Editing a minibinder against a probable nicotinate-nucleotide adenylyltransferase

The target is a probable nicotinate-nucleotide adenylyltransferase from Eubacteriales.

Target sequence: MRRAIYGGSFNPIHNDHVKLALQFAEQFELDKVTLIPTHYTPLKDNSHIADGEHRYQMCLLATQGHPKLEVSDIELRREGPSYTADTIAQLMNGEDSLYLIVGADMYMTLDKWHDCQFIFDHVTILVAPRDEVDYDSLNEKYLFYREQYDCRTLIAHQAIGELSSTLVREGIAAGADVSHMIAPRVLDYIRQHDLYQ

Starting binder sequence: MSEELEKEFEEIIEKLEEFLEELEEEEAKEALRKVIEKAEEVKKNFNAEKLEELYEEAREAIKEIPFKYYDEASEILVKIERLGEKVKRAE

Computed backbone of the complex, before any changes:
């Protein structure tokens, strides 16, 4: 099975998250894209982060009806720091080909991630270019990772998206209409649990 | 070997030929021509081992292709790899 890992806070998951996951599944012929909400334990008060169980449930609601998309609470169930290398190690089964979806900004920092050589050894990196991407910078990092770490990287078609979880949260707090930014079932969940007030 | 898998491979060859016509840079064209030549050899002896060899040649050829085409190159590379996996399971 060709399985991609798509990690993020998903606070909340929005329509561009789902669109990107589906685009990756189609372009790279993935059998599954596993959305993995991060376990977040801030050292400081971060009142803008919904509880992990809520973020997990919202991901489940947003991905209903998409047979290639699934959600895992594997990082939420781990104690202590949650590293992507540990998630990869737990998901390895000898039969699946593993891929890691990252945005361009995260891609630029992969060599600083915990146990990055292990990550590069066991997954192919799938990079989502941003709108107005500086391809020279992306190319430079691609060559560096390929030569220094033997990193396998594939580049997705550029996705155009204007949504962010911050825009959703700010809209909700202001009483604005955010129904075009998130799935109806997710908006209902947010209202039911008074999230992001 | 399934006739459907061989038809899928012919579609991949067509995509490679279309990509060759899109490239403007002669070094990139030469690298892609070598991939297409290997693909025609694989067509004559269609099996998983030969598709793996084609995949590795395509991976090396992508190094000569300008980065602005890498989204298309990545897509084609994946199609070759996926076909190789299907053929291997059928063997």
């Amino acid at each position: 099975m060709r399985r991609a890992i798509y990690g993020g806070s998903f606070n909340p998951i929005h329509n561009d998250h789902v669109k990107l996951a589906l685009q990756f599944a189609e372009q790279f012929e993935l059998d599954k894209v596993t959305l993995i909400p991060t376990h977040y334990t801030p050292l400081k008060d971060n009142s803008h982060i919904a509880d992990g169980e809520h973020r997990y449930q919202m991901c489940l609601l947003a991905t209903q009806g998409h047979p290639k998309l699934e959600v895992s609470d594997i990082e939420l169930r781990r104690e202590g720091p949650s590293y992507t290398a540990d998630t990869i190690a737990q998901l390895m089964n000898g039969e699946d080909s593993l891929y890691l979806i990252v945005g361009a900004d995260m891609y630029m920092t992969l060599d600083k991630w915990h146990d990055c050589q292990f990550i590069f050894d066991h997954v192919t990196i799938l990079v989502a270019p941003r709108d107005e991407v500086d391809y020279d910078s992306l190319n430079e990092k691609y060559l560096f990772y390929r030569e220094q770490y033997d990193c396998r990287t594939l580049i997705a078609h550029q996705a155009i998206g204007e949504l962010s979880s911050t825009l959703v949260r700010e809209g909700i707090a202001a009483g604005a209409d955010v129904s075009h930014m998130i799935a109806p079932r997710v908006l209902d969940y947010i209202r039911q649990h008074d999230l992001y007030q | 070997m399934s006739e459907e898998l061989e038809k899928e491979f012919e579609e991949i060859i067509e995509k490679l030929e279309e990509f060759l016509e899109e490239l403007e840079e002669e070094e990139a064209k030469e690298a892609l021509r070598k991939v297409i030549e290997k693909a025609e050899e694989v067509k004559k002896n269609f099996n998983a081992e030969k598709l793996e060899e084609l995949y590795e040649e395509a991976r090396e050829a992508i190094k000569e292709i300008p980065f602005k085409y890498y989204d298309e190159a990545s897509e084609i590379l994946v199609k070759i790899e996926r076909l190789g996996e299907k053929v291997k399971r059928a063997e």

All structures and binding outcomes here come from computed models of the complex, not from measurement.

If you make D71A+E75S in the starting binder, predicted binding goes up. Both positions lie on helix 4, where the acidic side chains hydrogen-bonded to target His157. Ala71 gives up that bond but still rests against target Ile155 and His157 and keeps a backbone hydrogen bond with target Gln27. Ser75 now hydrogen-bonds to that same glutamine. Small side chains seem to suit this patch, although neither edit can be credited alone. The variant becomes the reference, the best design so far, on which further edits are made.

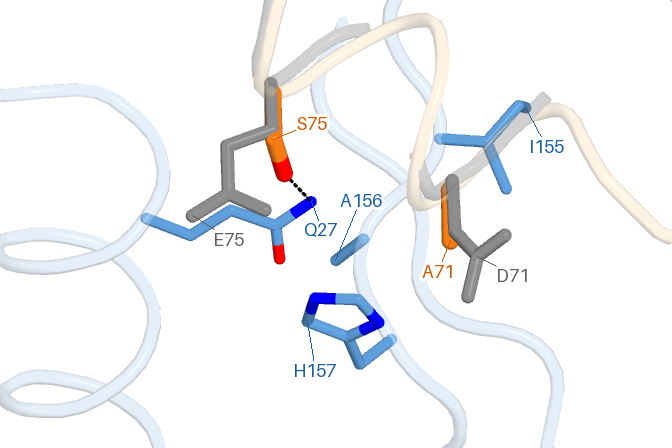
D71A+E75S, with old side chains in gray, new ones in orange, and target Gln27, Ile155, Ala156 and His157 in blue. In every panel, a dashed line is a polar contact in that particular model; the text counts only contacts that most of the models share.

In the next round, A73T+S75E is predicted to bind more loosely than the reference. Binder position 73 makes no lasting target contact as either residue. Restoring glutamate at 75 trades the hydrogen bond to target Gln27 for one to His157, and binder Ala71 slips off target Ile155. The longer side chain may seat the helix less well. Neither edit is kept.

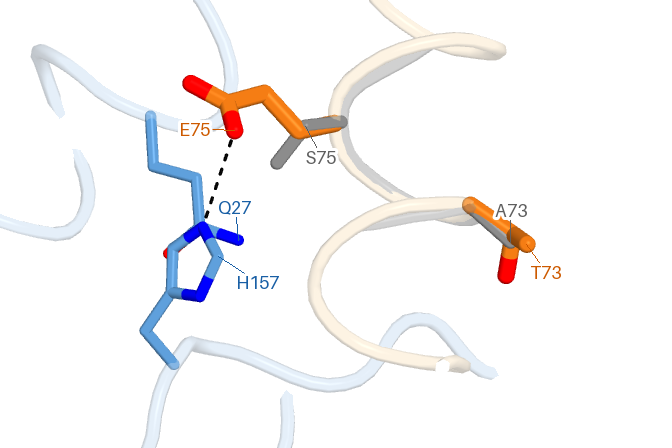
A73T+S75E with target Gln27 and His157.

E81D+R82E is predicted to weaken binding greatly. In the starting design, Glu81 on helix 4 forms a salt bridge with target Arg2, and its neighbor Arg82 forms one with target Asp31. The variant cannot be placed reliably on the target, so its contacts are unknown. Shortening one side chain and reversing the other's charge plausibly spoils this pairing. The reference stands.

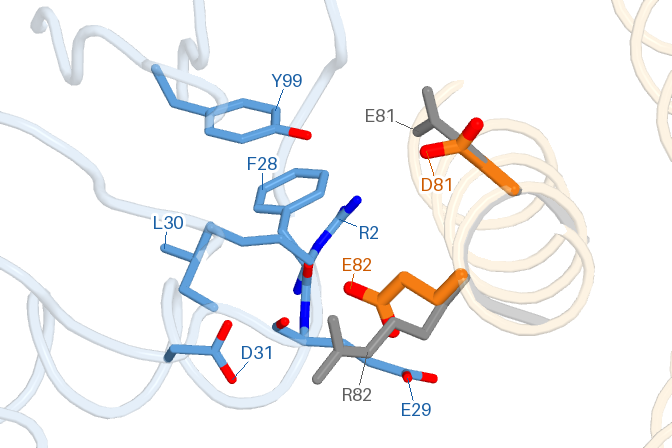
E81D+R82E laid onto the earlier design's pose, near target Arg2, Glu29, Asp31 and Tyr99.

Versus the reference, I62V+Y70R is predicted to be the stronger binder. On helix 3, Val62 settles against target Tyr142, whereas isoleucine had no steady contact. Binder Arg70 preserves the tyrosine's packing against target Tyr142 and Ile155 and adds a hydrogen bond to Asn139, as suits a long hydrocarbon stem with a polar tip. Binder Arg59 also engages target Arg146 and Asp150, while binder Phe67 leaves target Tyr142. Either edit could supply the gain, and both enter the new reference.

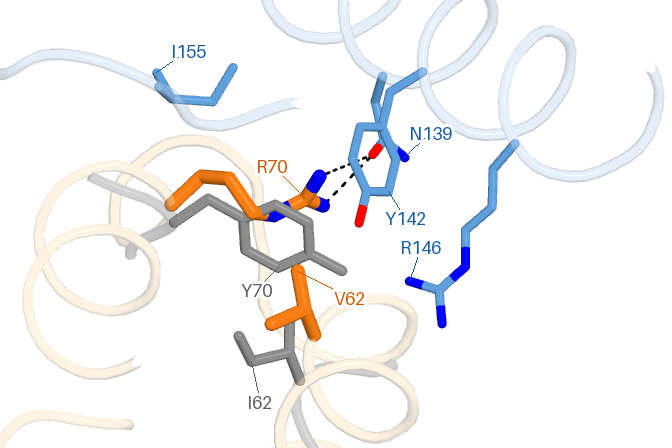
I62V+Y70R with target Asn139, Tyr142, Arg146 and Ile155.

With K68V+R70M, the binder is expected to hold the target less firmly. On helix 4, Lys68 lay against target Tyr135, which valine only grazes. Binder Met70 retains the packing on target Tyr142 and Ile155 but loses the hydrogen bond to Asn139, suggesting that a nonpolar chain does only part of arginine's job. Binder Arg59 also disengages from target Arg146. The edits are dropped.

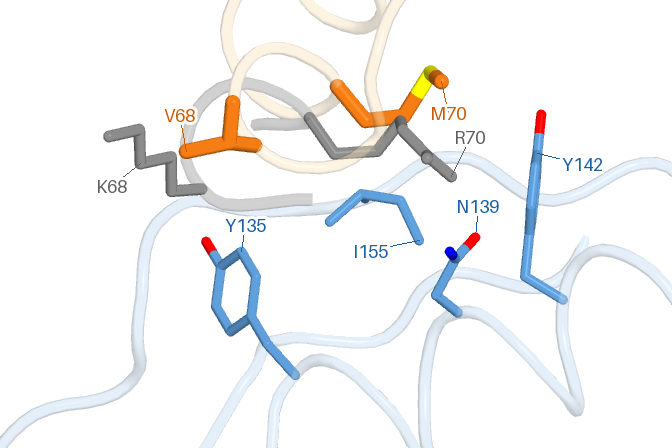
K68V+R70M with target Tyr135, Asn139, Tyr142 and Ile155.

With K63Y+F67D, computed binding comes out far weaker than for the reference. On helix 3, Tyr63 keeps the lysine's packing against target Leu143 and Arg146 and adds Tyr142. The likelier cause lies on helix 4, where Phe67 covered target Tyr135, Leu138, Asn139 and Ile155. Aspartate retains only the asparagine contact and brings a negative charge near target Asp136, probably adding repulsion to the loss of hydrophobic packing. The reference is unchanged.

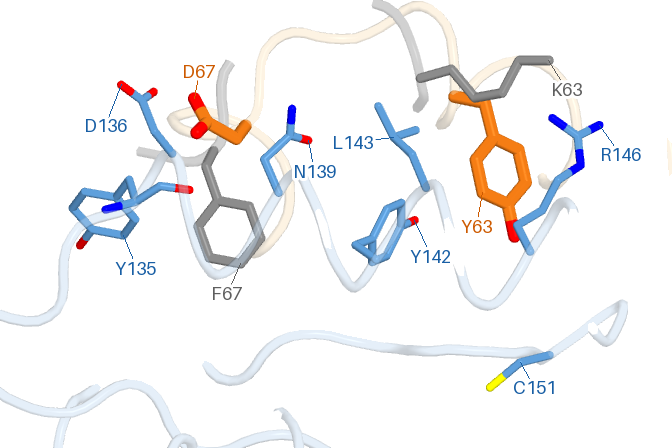
K63Y+F67D with target Tyr135, Asp136, Asn139, Tyr142, Leu143 and Arg146.

If you make F67L+R70Q, predicted binding falls steeply. Binder Leu67 touches the same target residues as phenylalanine, though it may fill the site less fully than a flat ring. Binder Gln70 still meets target Ile155 but loses Asn139 and Tyr142, and binder Arg59 again parts from target Arg146. Glutamine is polar but perhaps too short to stand in for arginine. Both edits are discarded.

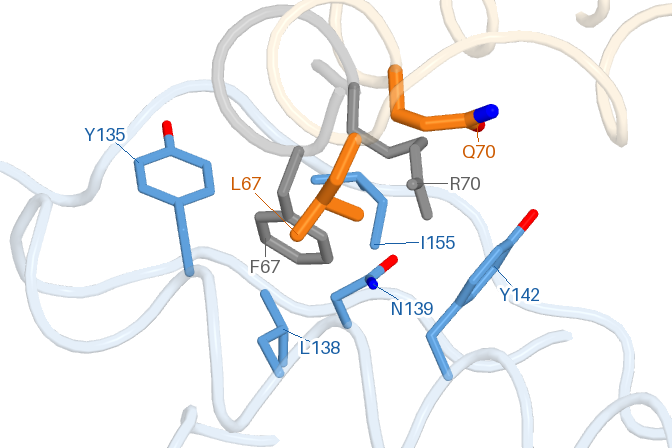
F67L+R70Q with target Tyr135, Leu138, Asn139, Tyr142 and Ile155.

The K68W+V78Y variant is modelled as much looser than the reference. Before the edits, binder Lys68 leans on target Tyr135, and Val78, farther along helix 4, sits against target Phe28 and Glu29. Large aromatic rings may crowd either site, but the prediction yields no trustworthy arrangement to confirm this. Neither is retained.

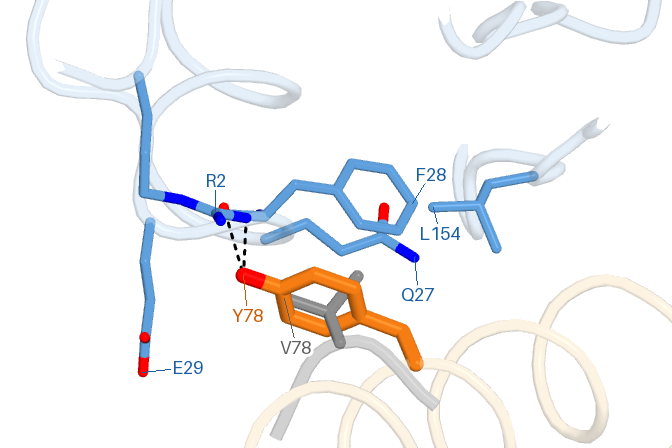
V78Y with target Arg2, Gln27, Phe28, Glu29 and Leu154.

F67L+V78E is expected to weaken binding sharply, and again the binder's placement is uncertain. The pair removes the ring at binder position 67 and puts an acid where valine touched target Phe28 and Glu29. Repulsion from that glutamate is plausible, but F67L has already accompanied a large loss, so the blame cannot be assigned. The reference stays.

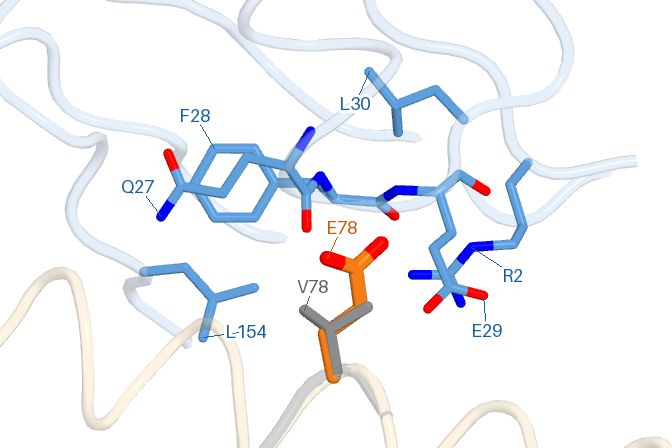
V78E laid onto the earlier design's pose, near target Arg2, Phe28, Glu29 and Leu154.

Versus the reference, R59A+V78S is computed to be the stronger binder. Ser78 of the binder stays against target Phe28, leaves Glu29 and gains a hydrogen bond to Arg2, so a small hydroxyl appears to suit this partly charged site. On helix 3, Ala59 surrenders the arginine's bonds to target Arg146 and Asp150, but also removes a positive charge from beside Arg146. Binder Glu52, Tyr55 and Glu56 now engage target Arg152, the acids through salt bridges. Helix 3 may have settled differently, with gains that outweigh some lost packing at binder positions 63, 68 and 70. This variant becomes the reference.

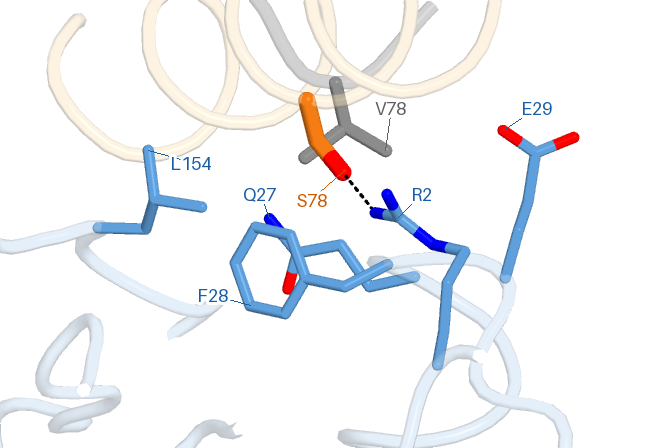
V78S with target Arg2, Gln27, Phe28, Glu29 and Leu154.

With Y55F+S74N, the binder is predicted to hold the target far less firmly. Binder Tyr55, which lay against target Arg152, loses only its hydroxyl. Ser74 on helix 4 was tucked among target Phe28, Leu154 and Ile155, hydrogen-bonded to the Ile155 backbone. Asparagine may be too large for that space, though no dependable model of the complex emerges. The edits are set aside.

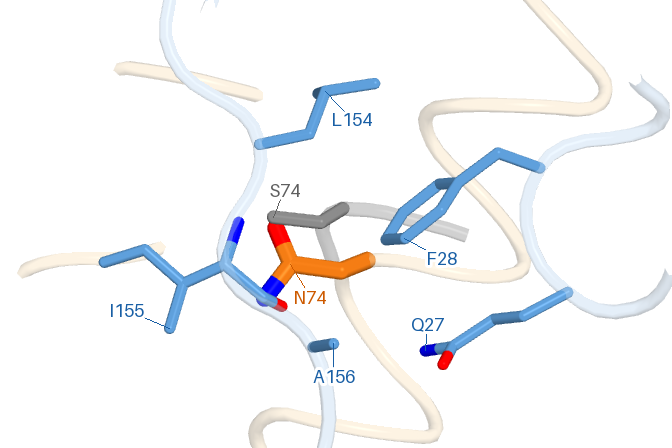
S74N with target Phe28, Leu154, Ile155 and Ala156.

The next round tests S74N+R89K, which is also predicted to bind far more loosely, with no reliable placement. Binder Arg89 only brushed target Met1, and lysine preserves its charge. Since S74N accompanies a large loss with two different conservative partners, it is the probable cause in both rounds. The reference is retained.

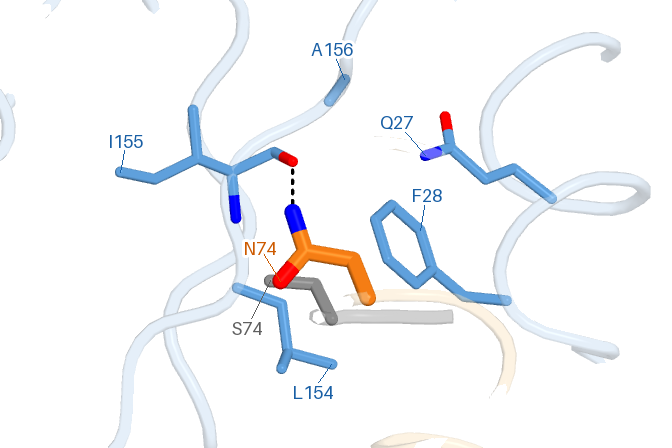
S74N with target Gln27, Phe28, Leu154 and Ile155.

R70Q+A71G greatly weakens modelled binding. Binder Gln70 hydrogen-bonds to target Tyr142 instead of Asn139, while binder Gly71 keeps the backbone bond with target Gln27 but loses contact with His157. On helix 3, the salt bridges from Glu52 and Glu56 to target Arg152, and from Glu60 to target Arg146, disappear. The local changes seem to shift the wider interface, and neither is carried forward.

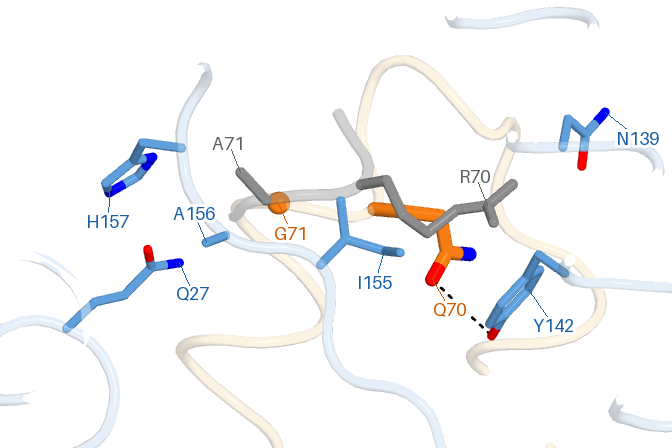
R70Q+A71G with target Gln27, Asn139, Tyr142, Ile155 and His157.

Versus the reference, K29R+A71G is expected to be the weaker binder. Binder position 29, on helix 2, has no persistent target contact before or after, which points toward Gly71. Glycine again loses the packing against target His157, and its flexibility may also destabilize the helix. The smaller loss here suggests that R70Q added harm in the previous round. This pair is dropped too.

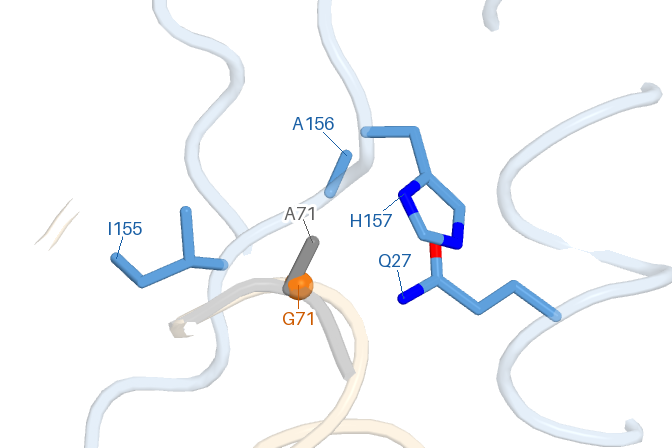
A71G with target Gln27, Ile155, Ala156 and His157.

With A59K+L77E, the modelled binder holds the target less firmly. Binder Lys59 recovers a backbone hydrogen bond with target Arg146, but binder Glu52, Tyr55 and Glu56 leave target Arg152. Those contacts were also absent with arginine at 59, so a long basic residue there may work against them. Glu77 on helix 4 still touches target Leu154, though a carboxylate is presumably a poorer partner for it than leucine. The reference stands.

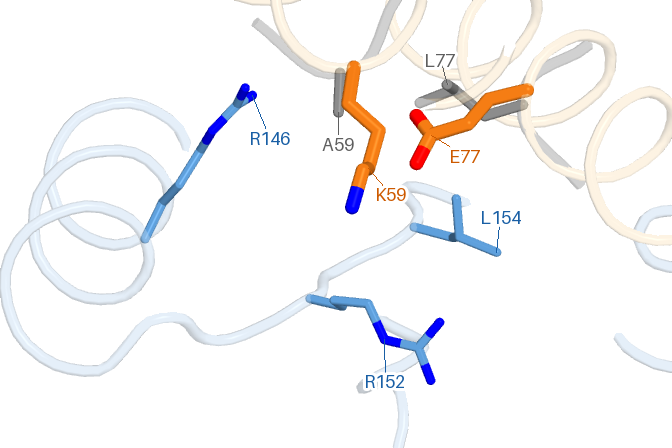
A59K+L77E with target Arg146, Arg152 and Leu154.

With E60R+R70A, predicted binding comes out weaker than for the reference. Reversing the charge at binder position 60 removes its salt bridge to target Arg146 and leaves it without a steady partner. Binder Ala70 still touches target Ile155 but loses the bond to Asn139, and helix 3 lets go of target Arg152. Either edit may contribute, and neither is kept.

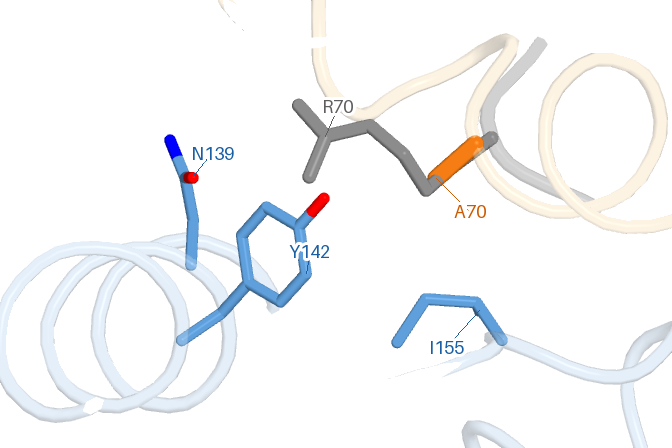
R70A with target Asn139, Tyr142 and Ile155.

If you make F67L+S74F, computed binding drops sharply. Binder Phe74 lies against target Tyr142, Leu154 and Ile155, but lacks the serine's hydrogen bond to the target backbone and its contact with Phe28. Binder Leu67 now reaches only target Tyr135, and binder Arg70 comes off target Ile155. The bulky ring at 74 may lever helix 4 out of position. Both edits are discarded.

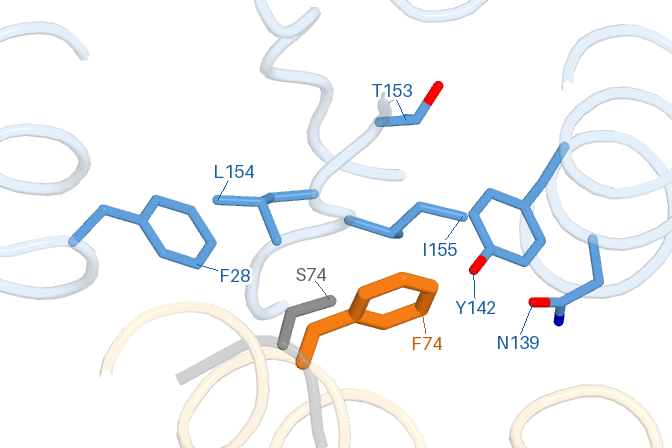
S74F with target Phe28, Tyr142, Leu154 and Ile155.

The K68Y+S75N variant is predicted to be looser than the reference. Binder Tyr68, like the lysine it replaces, scarcely reaches target Tyr135. Binder Asn75 keeps the serine's hydrogen bond to target Gln27 and even adds packing there. These contacts do not explain the loss, and the edits are not kept.

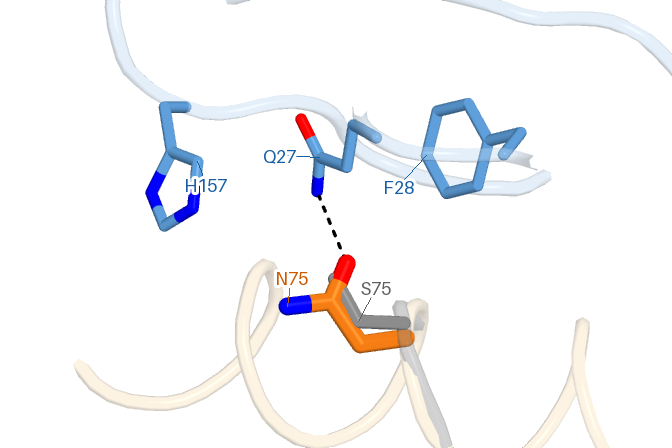
S75N with target Gln27, Phe28 and His157.

The best design overall carries R59A+I62V+Y70R+D71A+E75S+V78S. It is predicted to bind far better than the starting binder, and its interface is modelled with confidence.

Final binder sequence: MSEELEKEFEEIIEKLEEFLEELEEEEAKEALRKVIEKAEEVKKNFNAEKLEELYEEAAEAVKEIPFKYRAEASSILSKIERLGEKVKRAE

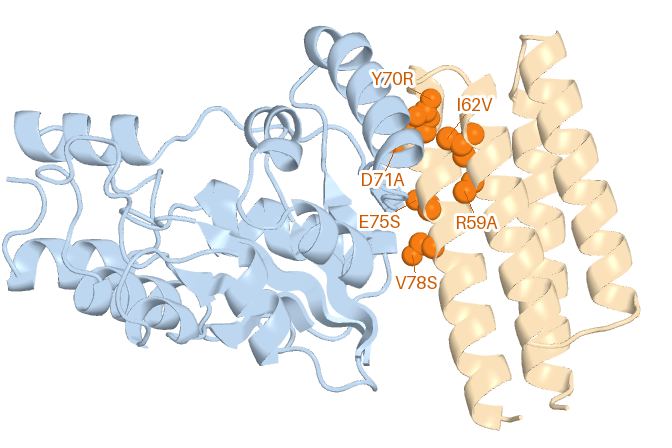
The whole final complex, with the target in pale blue, the binder in pale orange and side chains that differ from the start as orange spheres.

The predictions favor an interface carried by binder helix 4 and supported by helix 3, although paired edits make each positional preference an inference. On helix 4, they favor phenylalanine at 67 against target Tyr135, Leu138 and Ile155, and arginine at 70 reaching target Asn139. Small residues follow: alanine at 71 against target His157, and serines at 74, 75 and 78 bonding to the target's Ile155 backbone, Gln27 and Arg2, respectively. Binder Leu77 covers target Leu154, binder Glu81 and Glu85 pair with target Arg2, and binder Lys79 and Arg82 pair with target Glu29. On helix 3, the favored design has alanine at 59, valine at 62 against target Tyr142, and acids at 52, 56 and 60 facing target Arg152 and Arg146.

The same predictions argue against enlarging the binder's serines at 74, 75 and 78, replacing Phe67 or Arg70, putting glycine at 71 or a long basic residue at 59, adding an acid at 77 or 78, and disturbing the charge pairs at 60, 81 and 82.